Editing a minibinder against a DUF222 domain-containing protein

The target is a DUF222 domain-containing protein from Actinomycetes.

Target sequence: MTWDAYNRRKETLRDMLAIADERRDVTLTELLDTLDGDHLAFANETELLFDLQMAWFQRLSGQMDRLVTEGQETPELMAVTAWVDTAAQMPGARALLDSHRNDPALAKAFAKELSFLAMSAGVPMNHPDRTDHGRRIMDSARESAITPVVSVKEPADESQHGLMARLRSVIAA

Starting binder sequence: MTHEEALDRAYQIADEKGITTKREILKIFAILSREAGLPPPMGYLMWDLEDDEVIEVIEEVENL

Backbone model:
């Protein structure tokens, strides 16, 4: 891939992510339909889906690097927090990836993300159960994220105290 | 320098040198990451590289 093609693909993806952030129900097909010109950055939904996962992973890695530098949390809590923070920064990408999380095209890249989460939490690189540990971290992050059945927009009984109580319960366990 | 900046630079260097394989681009990326004091670039894996291949490249760079 030439340097110009690489940059064009990154710029196109950035523009698509901005659309997805504004239109949370946008589909991969709709994003691909925005491409018009002589130099298509993505040929199909599979290529776009993989690059969305890679953009997500790059952001996740950056959040992890930041938290390690701050040095104030346990490794497992850092991994959970990094995932939650990344989801808050890339909500459109997260929604698209969630809609396709069982797609075979993502299986290899998803396994690599799970391994990364586990290693960031202190699991040895060659541990045979690292992906299972990574999945537990990701599940904890999804439960801690504000996106499940609990609306961030102020459930009457679950304002700031309800969310913090759930987080403290997860940490204490 | 961030891993994202190092990856951009790795693609630029690869283009200048006529390098087109993802394994060799990953090697350049790992060298740049190490020189910048960054962790090994496990989080920027190419989708068609195997885990063992990535680990091998990172170990090669660490032995330089």
């Amino acid at each position: 891939m030439t340097w110009d093609a690489y940059n064009r693909r990154k710029e196109t993806l950035r523009d698509m992510l901005a659309i997805a952030d504004e239109r949370r129900d946008v589909t991969l097909t709709e994003l691909l339909d925005t491409l018009d010109g002589d130099h298509l950055a993505f040929a199909n939904e599979t290529e776009l889906l993989f690059d969305l996962q890679m953009a997500w992973f790059q952001r996740l890695s950056g959040q992890m690097d930041r938290l390690v530098t701050e040095g104030q949390e346990t490794p497992e809590l850092m991994a959970v927090t990094a995932w939650v923070d990344t989801a808050a920064q890339m909500p459109g990408a997260r929604a698209l990836l969630d809609s396709h999380r069982n797609d075979p095209a993502l299986a290899k890249a998803f396994a690599k993300e799970l391994s990364f989460l586990a290693m960031s939490a202190g699991v040895p690189m060659n541990h045979p159960d690292r992906t299972d540990h990574g999945r537990r971290i990701m599940d904890s992050a999804r439960e801690s994220a504000i996106t499940p059945v609990v609306s961030v927009k102020e459930p009457a009984d679950e304002s700031q105290h309800g969310l913090m109580a759930r987080l403290r319960s997860v940490i204490a366990a | 320098m961030t891993h994202e900046e190092a990856l951009d630079r790795a693609y630029q260097i690869a283009d200048e040198k006529g390098i087109t394989t993802k394994r060799e681009i990953l090697k350049i990326f790992a060298i740049l990451s190490r020189e910048a004091g960054l962790p090994p670039p496990m989080g920027y894996l190419m989708w068609d590289l195997e885990d063992d291949e990535v680990i091998e490249v990172i170990e090669e760079v660490e032995n330089l």

All structures and outcomes here come from computed predictions, not from measurements of affinity.

Trial 1. Problem: The starting binder, the first reference, has no reliable placement on the target and so no assignable contacts. What do Leu45Lys and Asp48Lys in its helix 3 do? Solution: They are predicted to weaken binding and are dropped. The added positive charge may be unfavorable, but placement stays too uncertain to tell.

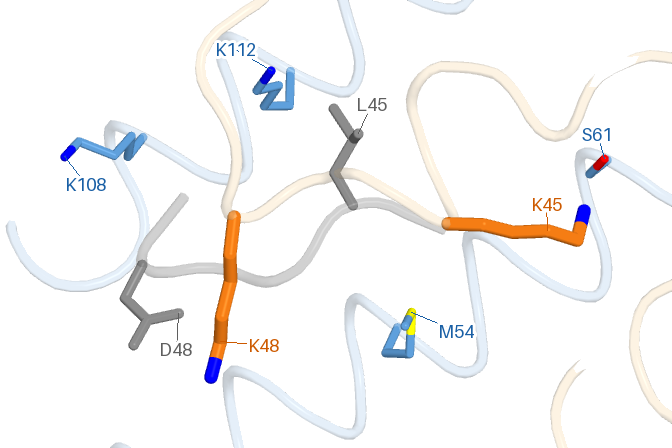
Binder edits Leu45Lys and Asp48Lys, with old side chains gray, new ones orange, and target Met54, Ser61, Lys108 and Lys112 blue. Dashes in these pictures mark polar contacts in a single prediction; the text goes by what most predictions agree on, which may be fewer bonds.

Trial 2. Problem: What if Leu45Asp in helix 3 and Leu49Glu in the following loop turn two binder leucines, neither with known contacts, into acids? Solution: Computed binding goes down, and the reference stands. Losing hydrophobic surface could matter, though there are no dependable contacts to confirm this.

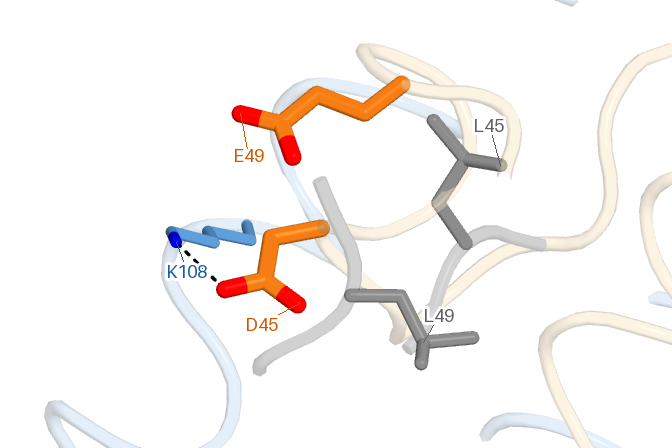
Binder edits Leu45Asp and Leu49Glu with target Lys108, the old binder overlaid on the new pose.

Trial 3. Problem: Asp15Leu in helix 1, Trp47Tyr in helix 3 and Glu50Tyr in a loop alter binder residues whose partners are unknown. How does this combination fare? Solution: Predicted binding stays about the same. Removing two charges and shrinking an aromatic group leaves the placement unresolved, and the edits are not kept.

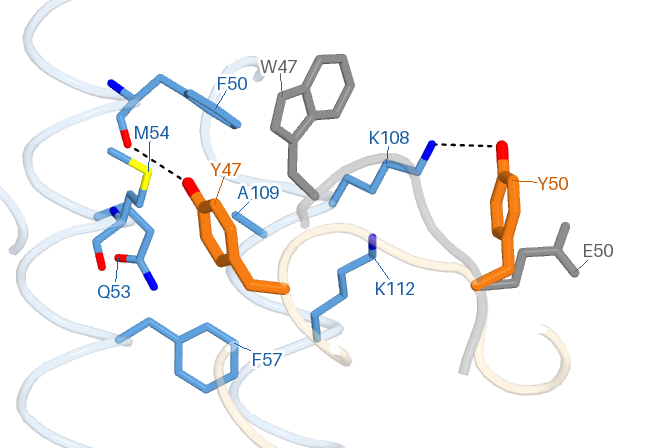
Binder edits Trp47Tyr and Glu50Tyr with target Phe50, Phe57, Lys108 and Lys112, the old binder overlaid on the new pose.

Trial 4. Problem: Still without contacts to go on, what follows when Gly43Glu adds an acid to the binder's helix 3 and Tyr44Phe removes a hydroxyl? Solution: There is little change in computed binding. The binder finds no convincing position, so the reference remains.

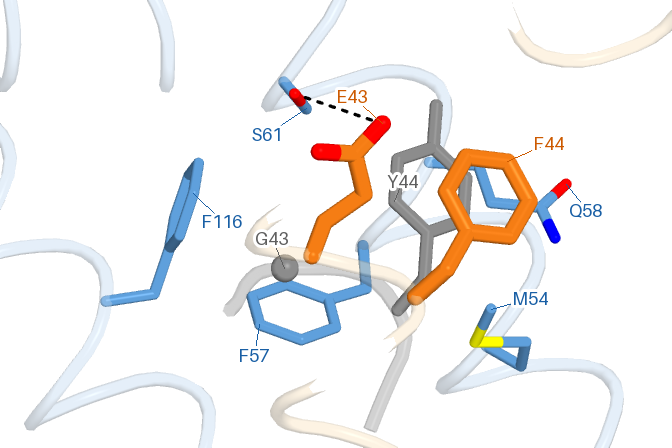
Binder edits Gly43Glu and Tyr44Phe with target Phe57, Gln58, Ser61 and Phe116.

Trial 5. Problem: Leu45Tyr puts a ring on helix 3, and Glu50Gln neutralizes a loop charge. Neither old binder residue has an established partner. Does the pair matter? Solution: Modelled binding is essentially unchanged. How the proteins meet remains uncertain, and both edits are set aside.

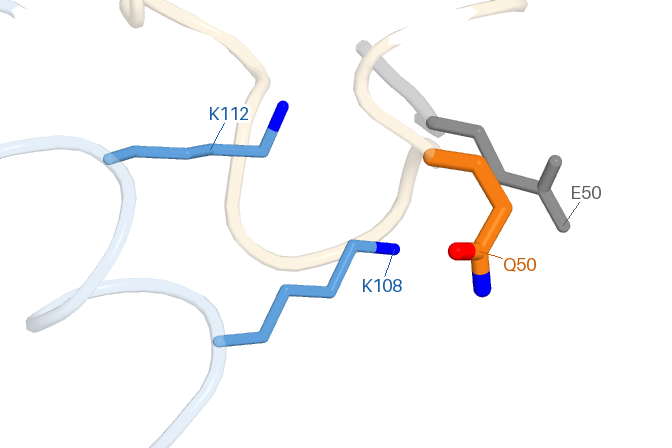
Binder edit Glu50Gln with target Lys108 and Lys112.

Trial 6. Problem: What comes of Gln12Met in the binder's helix 1 with Gly43Met and Trp47His in helix 3, all at positions without defined contacts? Solution: Computed binding holds roughly level. Two flexible hydrophobic side chains and a smaller, more polar ring yield no trustworthy pose, and the starting design remains the reference.

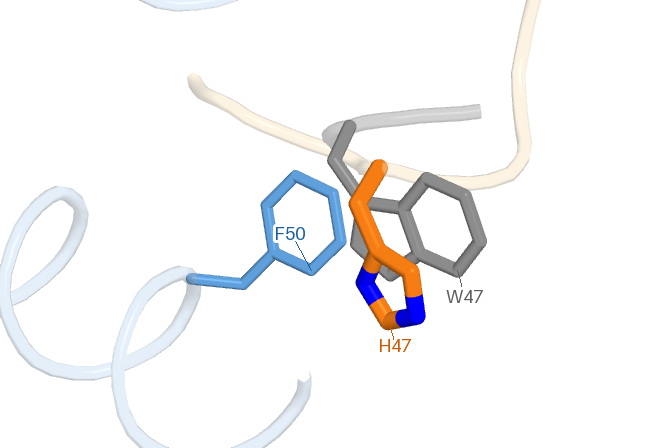
Binder edit Trp47His with target Phe50.

Trial 7. Problem: Phe29Met and Ser33Ala change the binder's helix 2, while Trp47Phe changes helix 3. The old residues have no assignable contacts. What happens? Solution: The edits are predicted to strengthen binding, and all three enter the reference. Binder Phe47 nestles against target Phe50, Gln53, Met54, Phe57 and Ala109, while binder Met29 and Ala33 make no consistent target contact. A plain phenyl ring plausibly suits this largely hydrophobic patch better than bulky tryptophan or the more polar tyrosine and histidine, although the helix 2 edits may share the credit.

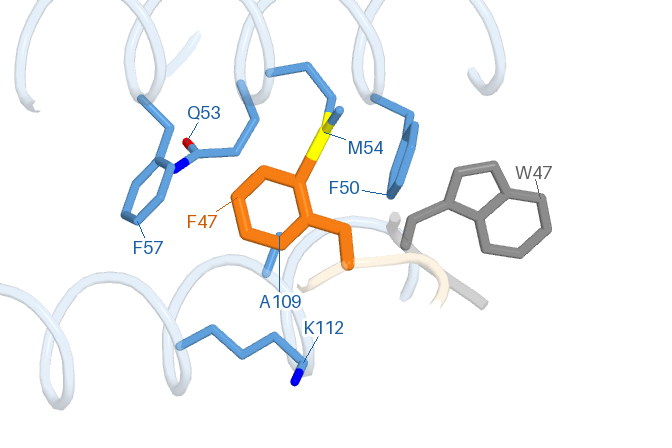
Binder edit Trp47Phe with target Phe50, Gln53, Met54, Phe57, Ala109 and Lys112.

Trial 8. Problem: Binder Ala30 in helix 2 and Val57 in helix 4 have no lasting contact with the target. What do Ala30Val and Val57Leu do? Solution: Computed binding goes up sharply, and both are carried forward. Neither new residue engages the target, but binder Met46 gains packing against target Ser115, Phe116 and Met119. Meanwhile binder Tyr44, Met46 and Phe47 lose packing against target Ser61, Lys112 and Ala109, respectively. The larger side chains may fill out the binder's interior and adjust how helix 3 is presented.

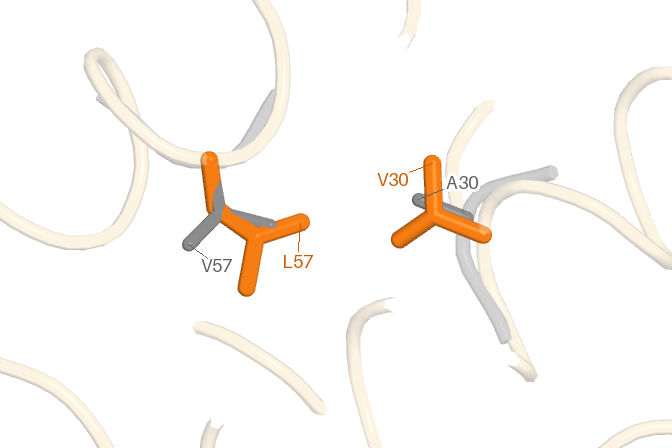
Binder edits Ala30Val and Val57Leu, with no target residue near enough to draw.

Trial 9. Problem: In helix 3, binder Met42 rests on target Met119 and Met125, binder Gly43 grazes target Phe57, Ser61 and Phe116, and binder Met46 meets target Ser115, Phe116, Met119 and Met125. How do Met42Tyr, Gly43Asp and Met46Val fare? Solution: They are predicted to weaken binding greatly and are discarded. Binder Asp43 touches target Phe57 and hydrogen-bonds to target Ser61, but binder Tyr42 has no steady partner, and binder Val46 makes only a backbone hydrogen bond to target Lys112. Losing both methionines' hydrophobic packing probably outweighs the new contacts.

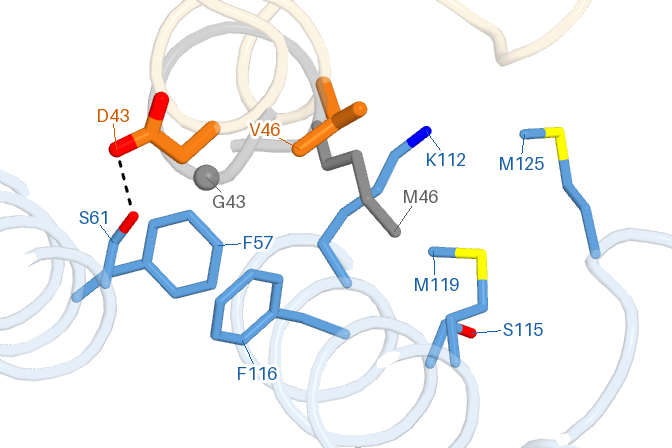
Binder edits Met46Val and Gly43Asp with target Phe57, Ser61, Lys112, Phe116, Met119 and Met125.

Trial 10. Problem: Binder His3 in helix 1 hydrogen-bonds to target Asp65, and binder Gly43 skims target Phe57, Ser61 and Phe116. What is the effect of His3Arg with Gly43Ala? Solution: Computed binding falls steeply, leaving the reference in place. Binder Arg3 forms a salt bridge with target Asp65 and touches target Ser61, yet binder Ala43 holds no contact and binder Met46 loses target Met125. Either larger side chain might displace helix 3, though the contacts hardly explain so large a drop.

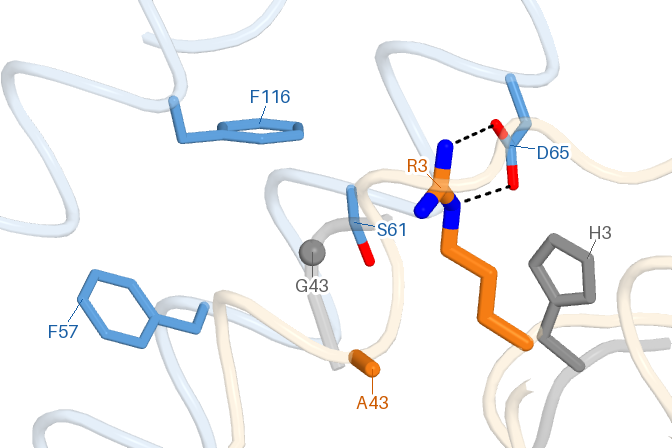
Binder edits His3Arg and Gly43Ala with target Phe57, Ser61, Asp65 and Phe116.

Trial 11. Problem: Binder Leu7 in helix 1 brushes target Tyr6 and Gln58, binder Thr20 in a loop just reaches target Met1, and binder Tyr44 leans on target Gln58. What about Leu7Ile, Thr20Tyr and Tyr44Leu? Solution: The set is predicted to weaken binding and is not adopted. Binder Ile7 and Leu44 keep the same partners, and binder Tyr20 lies against target Met1 and Thr2. The cost may arise elsewhere: binder Glu4 loses its salt bridge to target Lys10, and binder Phe47 its backbone hydrogen bond to target Lys112.

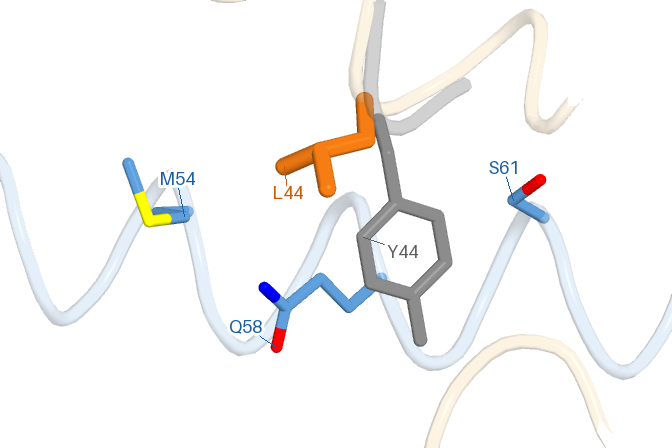
Binder edit Tyr44Leu with target Met54, Gln58 and Ser61.

Trial 12. Problem: Binder Asp8 in helix 1 touches target Trp3, hydrogen-bonds to target Tyr6 and pairs with target Lys10, while binder Tyr44 contacts target Gln58. What do Asp8Glu and Tyr44Phe bring? Solution: Computed binding goes down markedly, and neither is kept. Binder Glu8 retains target Trp3 and Lys10 but loses the Tyr6 bond, and binder Phe44 touches target Gln58 and Ser61. Binder Asp15 also loses its packing against target Thr2 and its hydrogen bond to the target's Trp3 backbone. The longer acid may upset this polar network, though the missing hydroxyl could contribute.

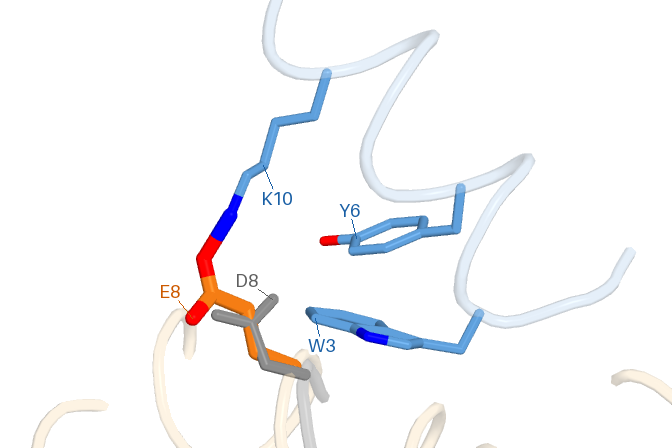
Binder edit Asp8Glu with target Trp3, Tyr6 and Lys10.

Trial 13. Problem: Binder Gln12 in helix 1 sits against target Trp3, and binder Pro40 in a loop has no regular target partner. How do Gln12Phe and Pro40Ile compare? Solution: Computed binding goes up, making this the new reference. Binder Phe12 still meets target Trp3, and binder Ile40 stays out of steady contact. Binder Pro39 gains target Asp65, while binder Val54 loses target Met125. Aromatic packing, a reshaped loop or both could be responsible.

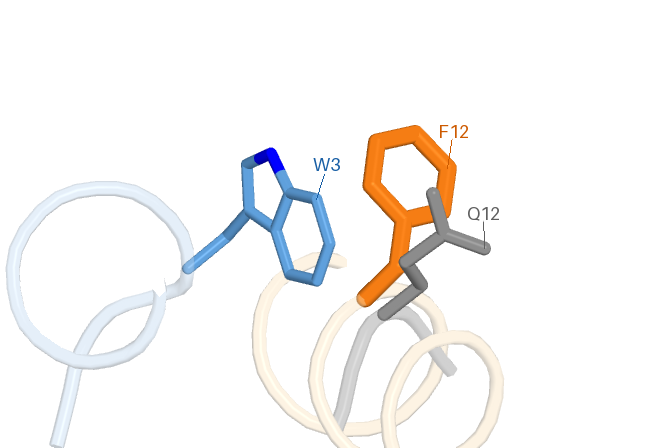
Binder edit Gln12Phe with target Trp3.

Trial 14. Problem: Binder Asp8 engages target Trp3, Tyr6 and Lys10, and binder Phe47 occupies the patch around target Phe50, Met54 and Phe57. What follows from Asp8Thr and Phe47Tyr? Solution: Together they are predicted to weaken binding, so the reference holds. Binder Tyr47 keeps the ring's contacts and adds hydrogen bonds to the backbone of target Phe50 and Met54. Binder Thr8 touches target Tyr6 and hydrogen-bonds to target Lys10, but that lysine loses its salt bridges to binder positions 4 and 8. The lost charge pairing may outweigh the added bonds.

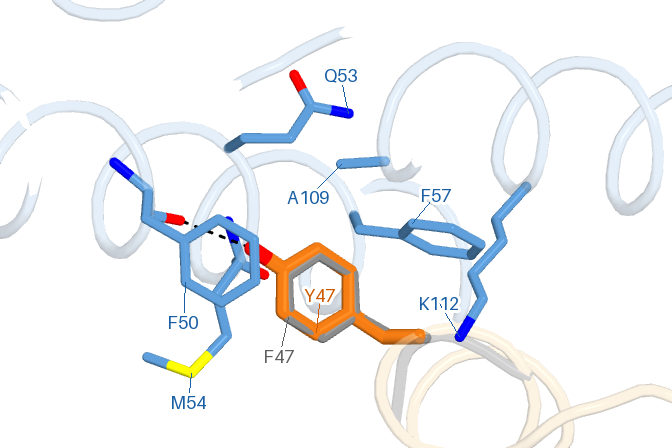
Binder edit Phe47Tyr with target Phe50, Gln53, Met54, Phe57, Ala109 and Lys112.

Trial 15. Problem: Binder Met46 lies across target Ser115, Phe116, Met119 and Met125, while binder Asp48 lightly touches target Lys112. What do Met46Arg and Asp48Ser do? Solution: A large drop in computed binding rules the pair out. Binder Arg46 preserves a backbone hydrogen bond to target Lys112 but packs only against target Met119. Binder Pro39 and Met42 lose target Asp65 and Met119, respectively. A charged group probably suits this greasy surface poorly.

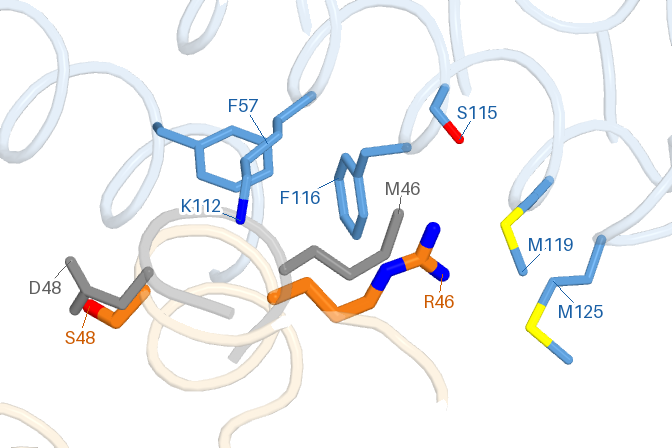
Binder edits Met46Arg and Asp48Ser with target Lys112, Ser115, Phe116, Met119 and Met125.

Trial 16. Problem: Binder Phe12 touches target Trp3, and binder Tyr44 touches target Gln58. What happens with Phe12Gln and Tyr44Ala? Solution: Computed binding goes down, and the reference keeps both rings. Binder Gln12 still reaches target Trp3, but binder Ala44 has no stable contact. Binder Tyr11 loses target Trp3, while binder Leu7 gains packing against target Tyr6. Reduced aromatic packing is a likely cause, though neither edit is isolated.

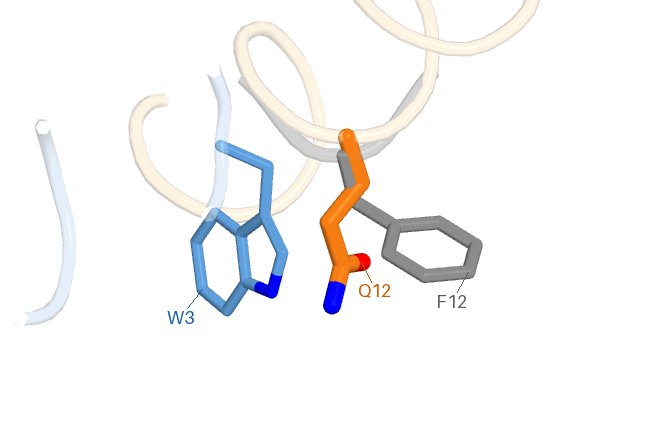
Binder edit Phe12Gln with target Trp3.

Trial 17. Problem: Binder Glu4 in helix 1 pairs with target Lys10, the backbone of binder Leu49 hydrogen-bonds to target Lys112, and binder Asp51 in helix 4 touches target Met125. How do Glu4Tyr, Leu49Trp and Asp51Thr fare? Solution: They are predicted to weaken binding and are left out. Binder Tyr4 trades the salt bridge for a hydrogen bond to target Arg59, binder Trp49 keeps the backbone bond, and binder Thr51 touches target Met125 and Asn126. Other packing there increases, but binder Met46 loses its backbone bond to target Lys112. The lost polar links may matter more than the extra packing.

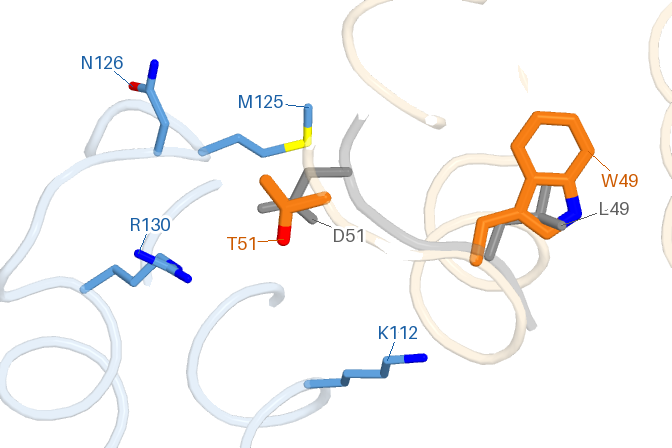
Binder edits Asp51Thr and Leu49Trp with target Lys112, Met125, Asn126 and Arg130.

The best design overall comes from trial 13 and carries Phe29Met, Ala30Val, Ser33Ala, Trp47Phe, Val57Leu, Gln12Phe and Pro40Ile. Its interface is modelled with confidence, and its predicted binding is far stronger than the starting binder's.

Final binder sequence: MTHEEALDRAYFIADEKGITTKREILKIMVILAREAGLPIPMGYLMFDLEDDEVIELIEEVENL

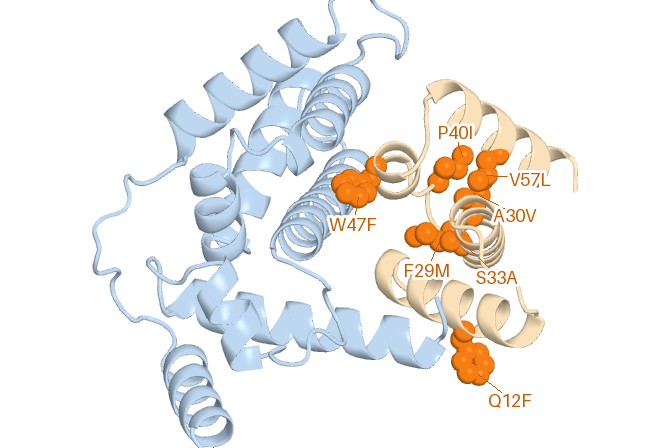
The whole final complex, with the target pale blue, the binder pale orange and side chains that differ from the start as orange spheres.

The predictions favor a hydrophobic face on the binder's helix 3. It places phenylalanine at 47 against target Phe50, Met54 and Phe57, methionines at 42 and 46 around target Met119, glycine at 43 beside target Ser61, and tyrosine at 44 against target Gln58. Nearby, binder backbone groups hydrogen-bond to target Lys112, and binder Glu50 pairs with target Lys108 and Lys112.

On the binder's helix 1, they favor Glu4 and the short acid Asp8 facing target Lys10, aromatic rings at 11 and 12 and aspartate at 15 around target Trp3, and histidine at 3 for target Asp65. Away from the interface, they favor the somewhat larger hydrophobic pair Val30 and Leu57.

Because edits always come in groups, individual preferences remain inferences. With that caution, the predictions argue against a short or charged side chain at binder position 46, enlarging Gly43, replacing Tyr44, or giving up the acids at 4 and 8 in exchange for new contacts elsewhere.